# Side-chain swaps in an antibody against TonB

The target is the energy transducer TonB from Sphingobacterium.

Target sequence: MNEVFPEPPYGTNGFKNWVVKNYKIPMEARKAKVNGKLIITFTVGADGKLSNFQIAKDIGYQTGETLISLVRKSSPWKPGYQNGSAVKCGYTFPLSFSNGEIKLDNDTKRQR

Starting antibody Fv, numbered sequentially along each chain: VH: QITLKESGPTLVKPTQTLTLTCTVSGFSLTRFDVHWIRQPPGKALEWLGVIRKNGETDYNAAFMSRLTITKDNSKNQVVLTMNNMDPVDTATYYCARLSGLVDYLAYWGQGTLVTVSS VL: DIQMTQSPSSLSASVGDRVTITCKASQDIDVLLAWYQQKPGKAPKLLIYDVRIRATGVPDRFSGSGYGTDFTFTISSLQPEDIATYFCQQKADDPYTFGQGTKLEIK

This is the structural model for those sequences.
């Protein structure tokens, strides 16, 4: 009602697809057949601009830095709203790897 | 602006039924779920259950045999009913709501202490 | 149920000290963890969500880190108003479960 979560371009599913399509897996990560979940966090400003990027869960091989660089290009986002006013809000974005390849996450965690 | 307030008896005898009312303001029960949580004195918080915006409920398995959560959307009231109270159920009872911005419990009532004693 | 084991159970520190509290989950909860502050007679206040993101109005001295099962909450420079009990909470699986809390006191 009075609170709206920030939203990426193309909506949440479209954004995941855009990342998968445009993410260039670092060569060393592909060679190492990296497995695991890479997680970054960042701030969506009241103006929709992205800042304060952090790697919350790293899997090495510059995979996190590469993801941050790509996600930064998706700016601006729709900001979050509280009581009709745009507010800055934190956002958590995961990306899963299997054998050096990106795989789409199942939505098996607690839903929003 | 967003507020939740628990009301009901503060003293209940063993085997009796507890009925607590959560009165909400600043949001609609048709748009947000309401949770019940309790805290025994000096102990961890225990999640009891939730009544969803669509009226469906989910209960903690440890309490589900004696717990009922209902609501009246037009009265802005959520009601907790817990049967067969025992002294171990002495606790401060809270109703709470997730923030729509962060999806964690951010809006809590002040709580009401319920003592179960002969 | 996912068990949240918090340590220490109590802690005494001086103003200006760095305070660290840990929380361990009995199974992988990813980043689905929050930290709450609770002052006597009051409801919990959400401080940090998703392990490390501060809620609105929460001072920079509060921070969090971790992933999976091991999580840390830090107050970088303890202030007198930080006297409270601190809890972690997971939301990875039903029911929500909470740590038993760390009671923080000033020497």
């Amino acid at each position: 009602m009075n609170e709206v979560f920030p939203e990426p371009p193309y909506g949440t599913n479209g954004f995941k697809n855009w990342v998968v399509k445009n993410y260039k897996i670092p060569m060393e990560a592909r060679k190492a057949k990296v497995n695991g979940k890479l997680i970054i966090t960042f701030t969506v400003g009241a103006d929709g601009k992205l800042s304060n990027f952090q790697i919350a869960k790293d899997i090495g091989y510059q995979t996190g830095e590469t993801l941050i660089s790509l996600v930064r290009k998706s700016s601006p986002w729709k900001p979050g709203y509280q009581n009709g006013s745009a507010v800055k809000c934190g956002y958590t974005f995961p990306l899963s790897f299997s054998n050096g390849e990106i795989k789409l996450d199942n939505d098996t965690k607690r839903q929003r | 602006q967003i507020t939740l307030k628990e009301s009901g008896p503060t003293l209940v005898k063993p085997t009796q039924t507890l009925t607590l009312t959560c009165t909400v303001s600043g949001f609609s029960l048709t748009r947000f779920d309401v949770h019940w949580i309790r805290q025994p004195p000096g102990k961890a918080l225990e999640w009891l259950g939730v009544i969803r915006k669509n009226g469906e409920t989910d209960y903690n398995a440890a309490f589900m045999s004696r717990l009922t959560i209902t609501k009246d959307n037009s009265k802005n009231q959520v009601v907790l009913t817990m049967n067969n109270m025992d002294p171990v159920d002495t606790a401060t009872y809270y109703c709470a709501r997730l923030s729509g911005l962060v999806d964690y419990l951010a809006y809590w009532g002040q709580g009401t202490l319920v003592t179960v004693s002969s | 149920d996912i068990q949240m084991t918090q340590s220490p159970s109590s802690l005494s520190a001086s103003v200006g000290d760095r305070v660290t509290i840990t929380c361990k989950a009995s199974q992988d909860i990813d980043v689905l963890l929050a930290w709450y502050q609770q002052k006597p007679g009051k409801a919990p206040k959400l401080l940090i969500y998703d392990v490390r993101i501060r809620a609105t109005g929460v001072p920079d001295r509060f921070s969090g880190s971790g992933y999976g099962t091991d999580f840390t909450f830090t107050i970088s420079s303890l202030q007198p108003e930080d006297i409270a009990t601190y809890f972690c909470q997971q939301k990875a699986d039903d029911p929500y479960t909470f740590g038993q809390g760390t009671k923080l006191e000033i020497k």

Every structure and every effect on binding described here comes from computation rather than experiment.

## Heavy-chain glycine 100 to leucine

Heavy-chain Gly100 lies in CDR-H3, with unknown contacts because the starting antibody cannot be placed reliably on TonB. Would you agree that leucine here makes a better binder?

You should: predicted binding is far better, and this design becomes the current lead. Leu100 rests against target Glu3. Leucine probably helps by adding packing surface and restraining a flexible loop.

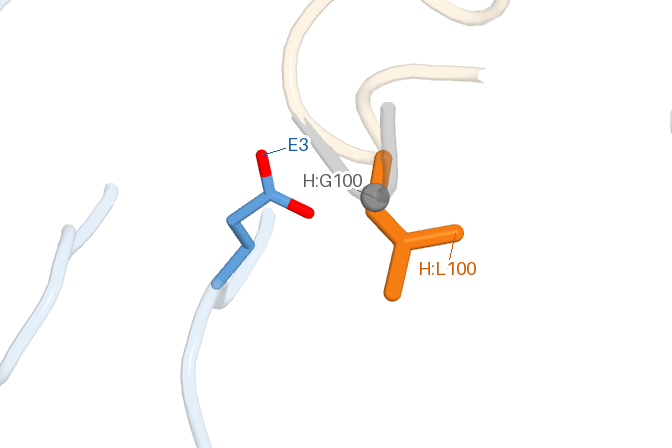
Heavy-chain glycine 100 to leucine beside target Glu3, with the old residue gray, the new orange and the target blue. Each close-up shows one of several predicted models, with close polar atoms joined by dashes; only those that persist from model to model count as bonds in the text.

## Light-chain aspartate 30 to serine and isoleucine 53 to valine

Light-chain Asp30 (CDR-L1) forms a salt bridge with target Lys37, while Ile53 (CDR-L2) lies against target strand residues Thr41 and Gly90. Should you expect these swaps to leave binding intact, or change it?

Expect a change for the worse, so the lead stays. Ser30 only grazes target Ile39, and Val53 target Gly90. The lost charge pair, the thinner packing or both may be responsible.

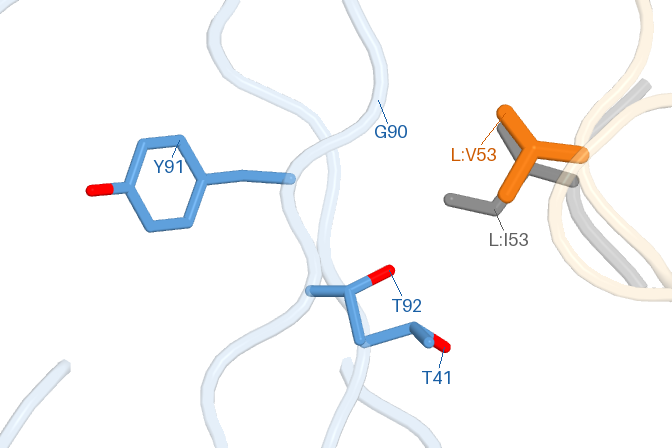
Light-chain isoleucine 53 to valine, near target Thr41 and Gly90.

## Heavy-chain leucine 98 to glutamine and light-chain isoleucine 53 to threonine

Heavy-chain Leu98 (CDR-H3) has no consistent target contact; light-chain Ile53 covers target Thr41 and Gly90. Does this more polar design outperform the current lead?

No, it is predicted to fall far short and is dropped. It cannot be placed reliably, so contacts cannot tell us which swap matters.

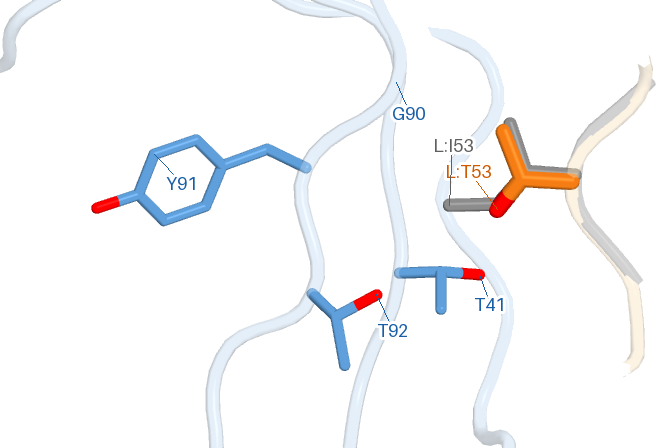
Light-chain isoleucine 53 to threonine, overlaid on the earlier pose near target Thr41 and Gly90.

## Light-chain isoleucine 53 to threonine

Now only light-chain Ile53, against target Thr41 and Gly90, changes. Does threonine sacrifice binding strength?

Yes, predicted strength drops sharply, and the lead stays. This swap alone is enough to leave the pose uncertain. A smaller, polar side chain probably covers these strands poorly.

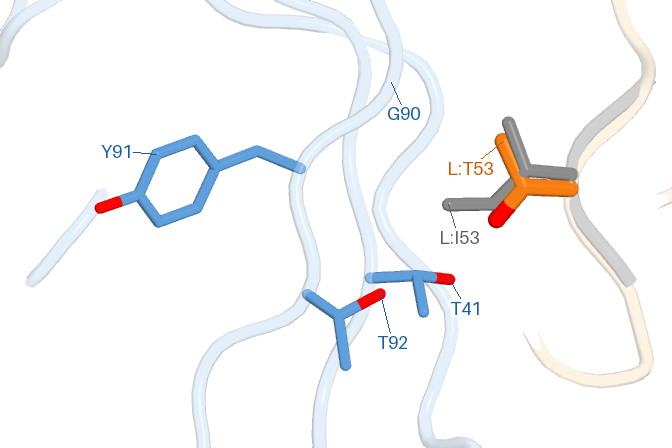
Light-chain isoleucine 53 to threonine alone, overlaid on the earlier pose near target Thr41 and Gly90.

## Light-chain aspartate 50 to isoleucine

Light-chain Asp50 (CDR-L2) hydrogen-bonds to target Thr92. True or false: the isoleucine design and the current lead bind about equally?

False; modelled binding is far worse, and the swap is discarded. No dependable pose emerges, but isoleucine's side chain cannot hydrogen-bond, which plausibly contributes.

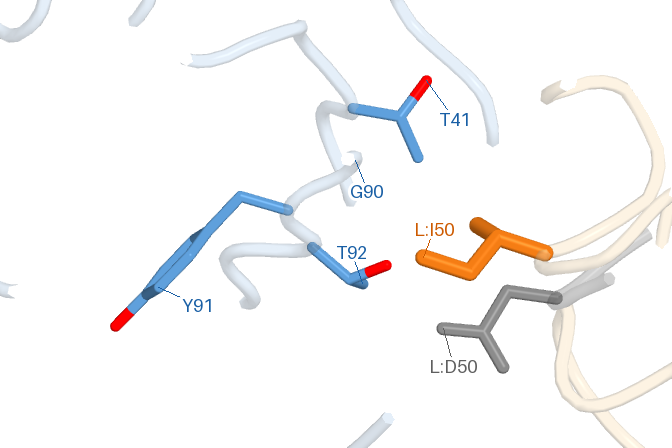
Light-chain aspartate 50 to isoleucine, near target Tyr91 and Thr92.

## Light-chain isoleucine 53 to phenylalanine

An aromatic ring replaces light-chain Ile53 over target Thr41 and Gly90. Keep or toss?

Keep; predicted binding improves greatly, giving a new lead. Phe53 retains those contacts and reaches target Phe42. Its flat ring probably suits the backbone left accessible at Gly90. Elsewhere, light-chain Asp28 and Asp30 gain salt bridges to target Lys57, while hydrogen bonds to target Gln82 and Ala56 disappear.

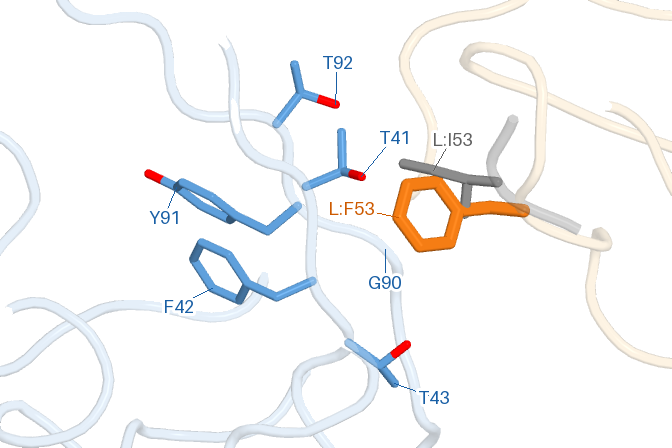
Light-chain isoleucine 53 to phenylalanine, near target Thr41, Phe42 and Gly90.

## Heavy-chain valine 102 to threonine and light-chain aspartate 30 to glutamate

Heavy-chain Val102 (CDR-H3) lacks a regular target partner. Light-chain Asp30 pairs with target Lys37 and Lys57 and touches Ile39. Would you agree that this design binds better than the current lead?

Yes, it is predicted to, and both swaps carry forward. Thr102 makes a backbone hydrogen bond to target Arg112. Glu30 keeps its Ile39 contact and Lys37 bridge and now also packs along Lys37. Light-chain Asp50 gains a bridge to target Arg110, although bridges to Lys57 and Arg112 go. Either threonine's polarity or glutamate's reach could account for the gain.

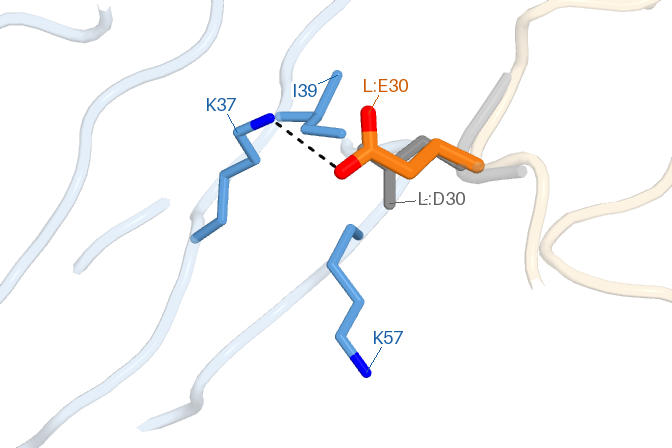
Light-chain aspartate 30 to glutamate, near target Lys37, Ile39 and Lys57.

## Light-chain arginine 52 to phenylalanine and lysine 91 to tyrosine

Light-chain Arg52 (CDR-L2) hydrogen-bonds to target Thr41, Asn52 and Gln54; light-chain Lys91 (CDR-L3) brushes target Lys109. Will binding stay intact, or change?

The prediction changes for the worse, and neither swap stays. Phe52 lies against target Thr41 and Ala56, while Tyr91 remains peripheral. Ring packing seems a poor substitute for arginine's hydrogen bonds, though that swap is not isolated.

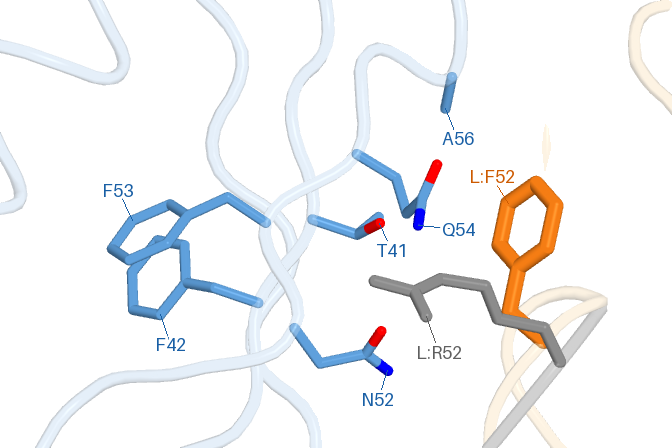
Light-chain arginine 52 to phenylalanine, near target Thr41, Asn52, Gln54 and Ala56.

## Heavy-chain threonine 102 to tyrosine and light-chain phenylalanine 53 to serine

Heavy-chain Thr102 bonds through its backbone to target Arg112, and light-chain Phe53 covers target Thr41, Phe42 and Gly90. Is it fair to say this design outperforms the current lead?

No, it underperforms in the prediction and is set aside. Tyr102 merely skims target Gln82, and Ser53 hardly reaches Gly90. Heavy-chain Asp103 also releases target Arg110 and Gln111, so both sites may contribute.

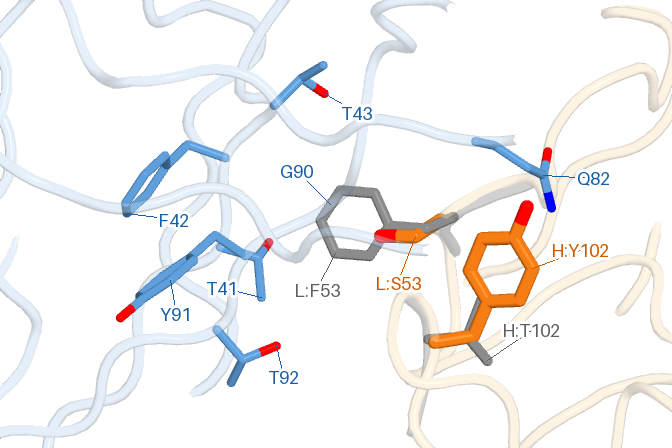
Light-chain phenylalanine 53 to serine and heavy-chain threonine 102 to tyrosine, with target Thr41, Phe42, Gln82 and Gly90.

## Light-chain arginine 52 to serine and phenylalanine 53 to tryptophan

Light-chain Arg52 bonds to target Thr41, Asn52 and Gln54, while its neighbor Phe53 sits on target Thr41, Phe42 and Gly90. Do these swaps sacrifice strength?

Yes, the computed loss is large, and the lead stands. Trp53 extends to target Thr43, but Ser52 finds no lasting partner. The lost hydrogen bonds may outweigh the extra packing, or tryptophan may itself fit poorly.

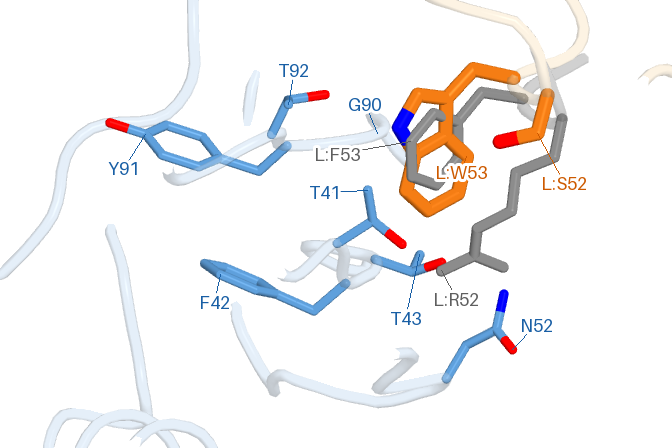
Light-chain arginine 52 to serine and phenylalanine 53 to tryptophan, near target Thr41, Thr43, Asn52 and Gly90.

## Heavy-chain leucine 100 to isoleucine and light-chain phenylalanine 53 to leucine

Heavy-chain Leu100 holds target Glu3 through packing and a backbone hydrogen bond; light-chain Phe53 spans target Thr41, Phe42 and Gly90. True or false: binding stays about equal?

False; predicted binding is worse, so both swaps are dropped. Ile100 keeps target Glu3 and adds Phe5, while Leu53 trades target Phe42 for Tyr91. Losing the ring may matter, as may light-chain Tyr49's lost packing against target Gly90.

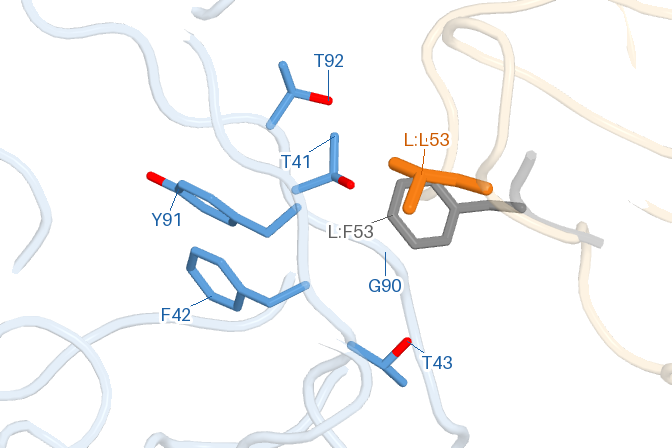
Light-chain phenylalanine 53 to leucine, near target Thr41, Phe42, Gly90 and Tyr91.

## Light-chain phenylalanine 53 to serine and lysine 91 to glutamine

Light-chain Phe53 rests on target Thr41, Phe42 and Gly90, whereas light-chain Lys91 just grazes target Lys109. Keep these swaps or toss them?

Toss; modelled binding worsens greatly. Gln91 gains a backbone hydrogen bond to target Arg110, but Ser53 scarcely meets Gly90, and light-chain Asp50 loses its Arg110 bridge. The missing ring and charge pair probably outweigh the gains.

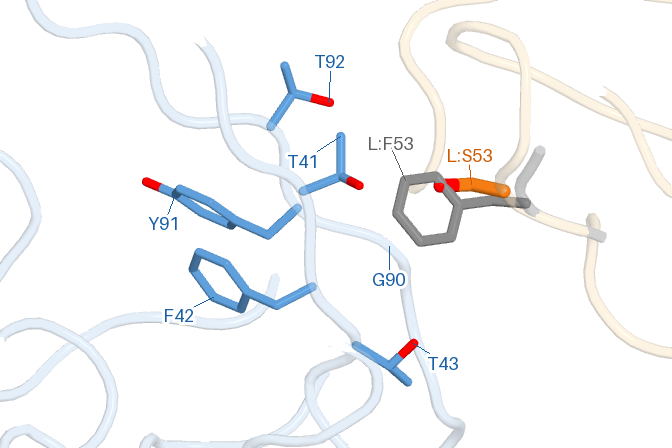
Light-chain phenylalanine 53 to serine, near target Thr41, Phe42 and Gly90.

## Light-chain leucine 32 to phenylalanine

Light-chain Leu32 (CDR-L1) lightly touches target Arg110. Would you agree that phenylalanine makes a better binder?

The prediction disagrees: binding is about equal, and the lead is unchanged. Phe32 leans on target Lys109 and Arg110, but packing against these possibly mobile loop residues may be worth little.

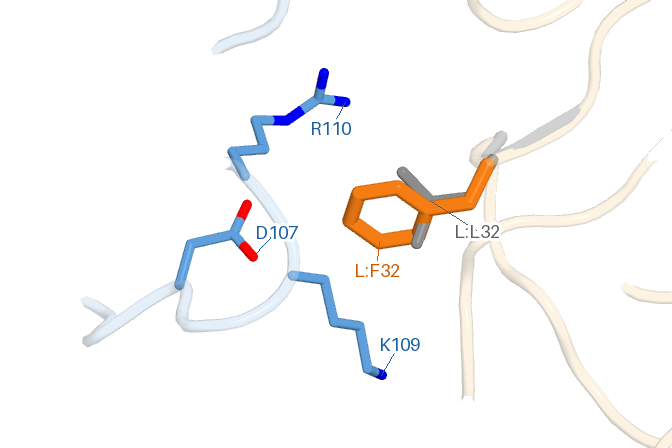
Light-chain leucine 32 to phenylalanine, near target Asp107, Lys109 and Arg110.

## Heavy-chain aspartate 103 to lysine and light-chain valine 31 to leucine

Heavy-chain Asp103 (CDR-H3) lies against target Arg110 and hydrogen-bonds to Gln111's backbone. Light-chain Val31 (CDR-L1) skims target Ala56, Thr92 and Arg110. Should you expect binding to hold, or change?

Expect it to worsen; neither swap is kept. Lys103 meets target Phe5 instead, Leu31 settles on target Ala56, and light-chain Asp50 loses its bonds to target Thr92 and Arg110. A positive charge plausibly suits this basic stretch poorly, though leucine may share the blame.

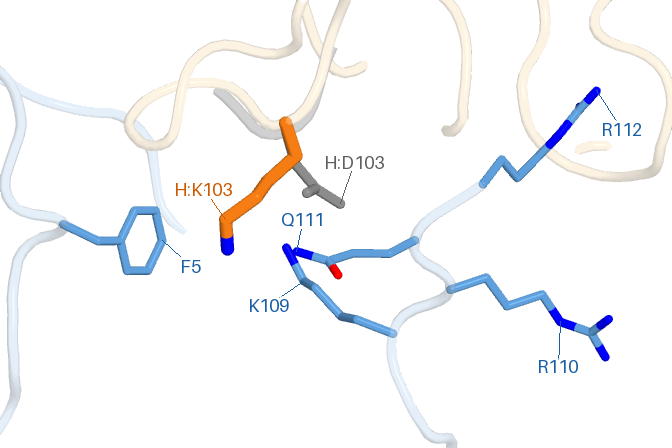
Heavy-chain aspartate 103 to lysine, near target Phe5, Arg110 and Gln111.

## Heavy-chain glycine 26 to tyrosine

Heavy-chain Gly26 (CDR-H1) only just reaches target Asn2. Does the tyrosine design outperform the current lead?

No, predicted performance is on par, and glycine stays. Tyr26 makes a backbone hydrogen bond to target Asn2, and heavy-chain Asp33 bonds to target Gln111. The contacts do not explain why these additions bring no clear benefit.

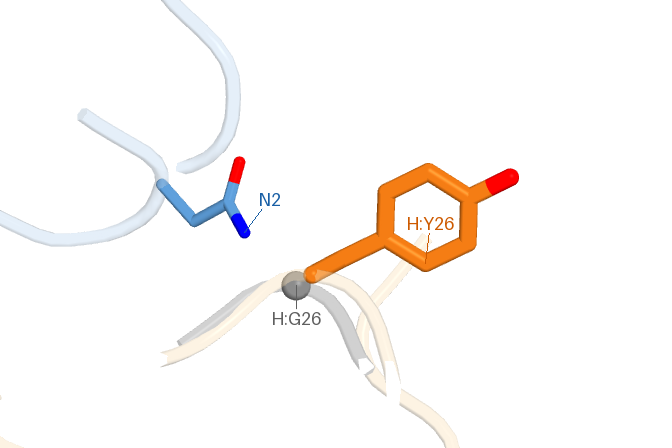
Heavy-chain glycine 26 to tyrosine, beside target Asn2.

## Light-chain alanine 92 to glycine

Light-chain Ala92 (CDR-L3) hydrogen-bonds through its backbone to target Lys109. Does removing its methyl group sacrifice strength?

No, predicted strength is preserved, and the lead remains as it is. Gly92 makes the same bond, suggesting that the methyl contributes little.

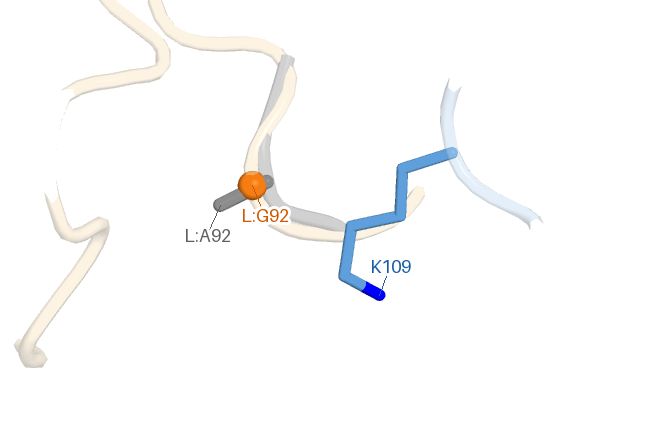
Light-chain alanine 92 to glycine, beside target Lys109.

## What the predictions favor against TonB

The best design combines heavy-chain glycine 100 to leucine and valine 102 to threonine with light-chain aspartate 30 to glutamate and isoleucine 53 to phenylalanine. It is predicted to bind far better than the start.

Its sequence: VH: QITLKESGPTLVKPTQTLTLTCTVSGFSLTRFDVHWIRQPPGKALEWLGVIRKNGETDYNAAFMSRLTITKDNSKNQVVLTMNNMDPVDTATYYCARLSLLTDYLAYWGQGTLVTVSS VL: DIQMTQSPSSLSASVGDRVTITCKASQDIEVLLAWYQQKPGKAPKLLIYDVRFRATGVPDRFSGSGYGTDFTFTISSLQPEDIATYFCQQKADDPYTFGQGTKLEIK

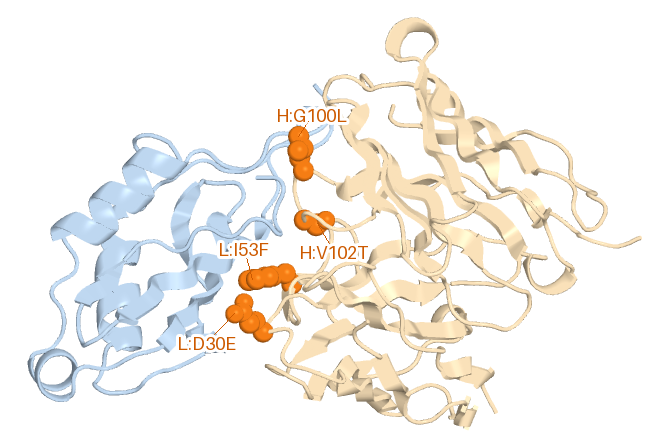
The whole complex, with TonB pale blue, the antibody pale orange and side chains that differ from the start as orange spheres.

On the target's strands, the predictions favor an aromatic ring flanked by polar partners: light-chain Phe53 over target Thr41, Phe42 and Gly90, light-chain Arg52 bonding to target Thr41, Asn52 and Gln54, and light-chain Asp50 linking target Thr92 and Arg110. An acid at light-chain position 30 complements target Lys37.

On the target's loops, they favor hydrophobic heavy-chain Leu100 against target Glu3, which heavy-chain Arg97, Ser99 and Tyr107 also hold. Polar heavy-chain Thr102 and acidic Asp103 meet the target's basic tail, Arg110 to Arg112.

They argue against small polar residues at light-chain position 53 and a hydrophobic replacement for light-chain Asp50. Paired swaps also caution against removing light-chain Arg52 or reversing the charge of heavy-chain Asp103. Extra rings at light-chain position 32 or heavy-chain position 26 add contacts without a clear predicted gain.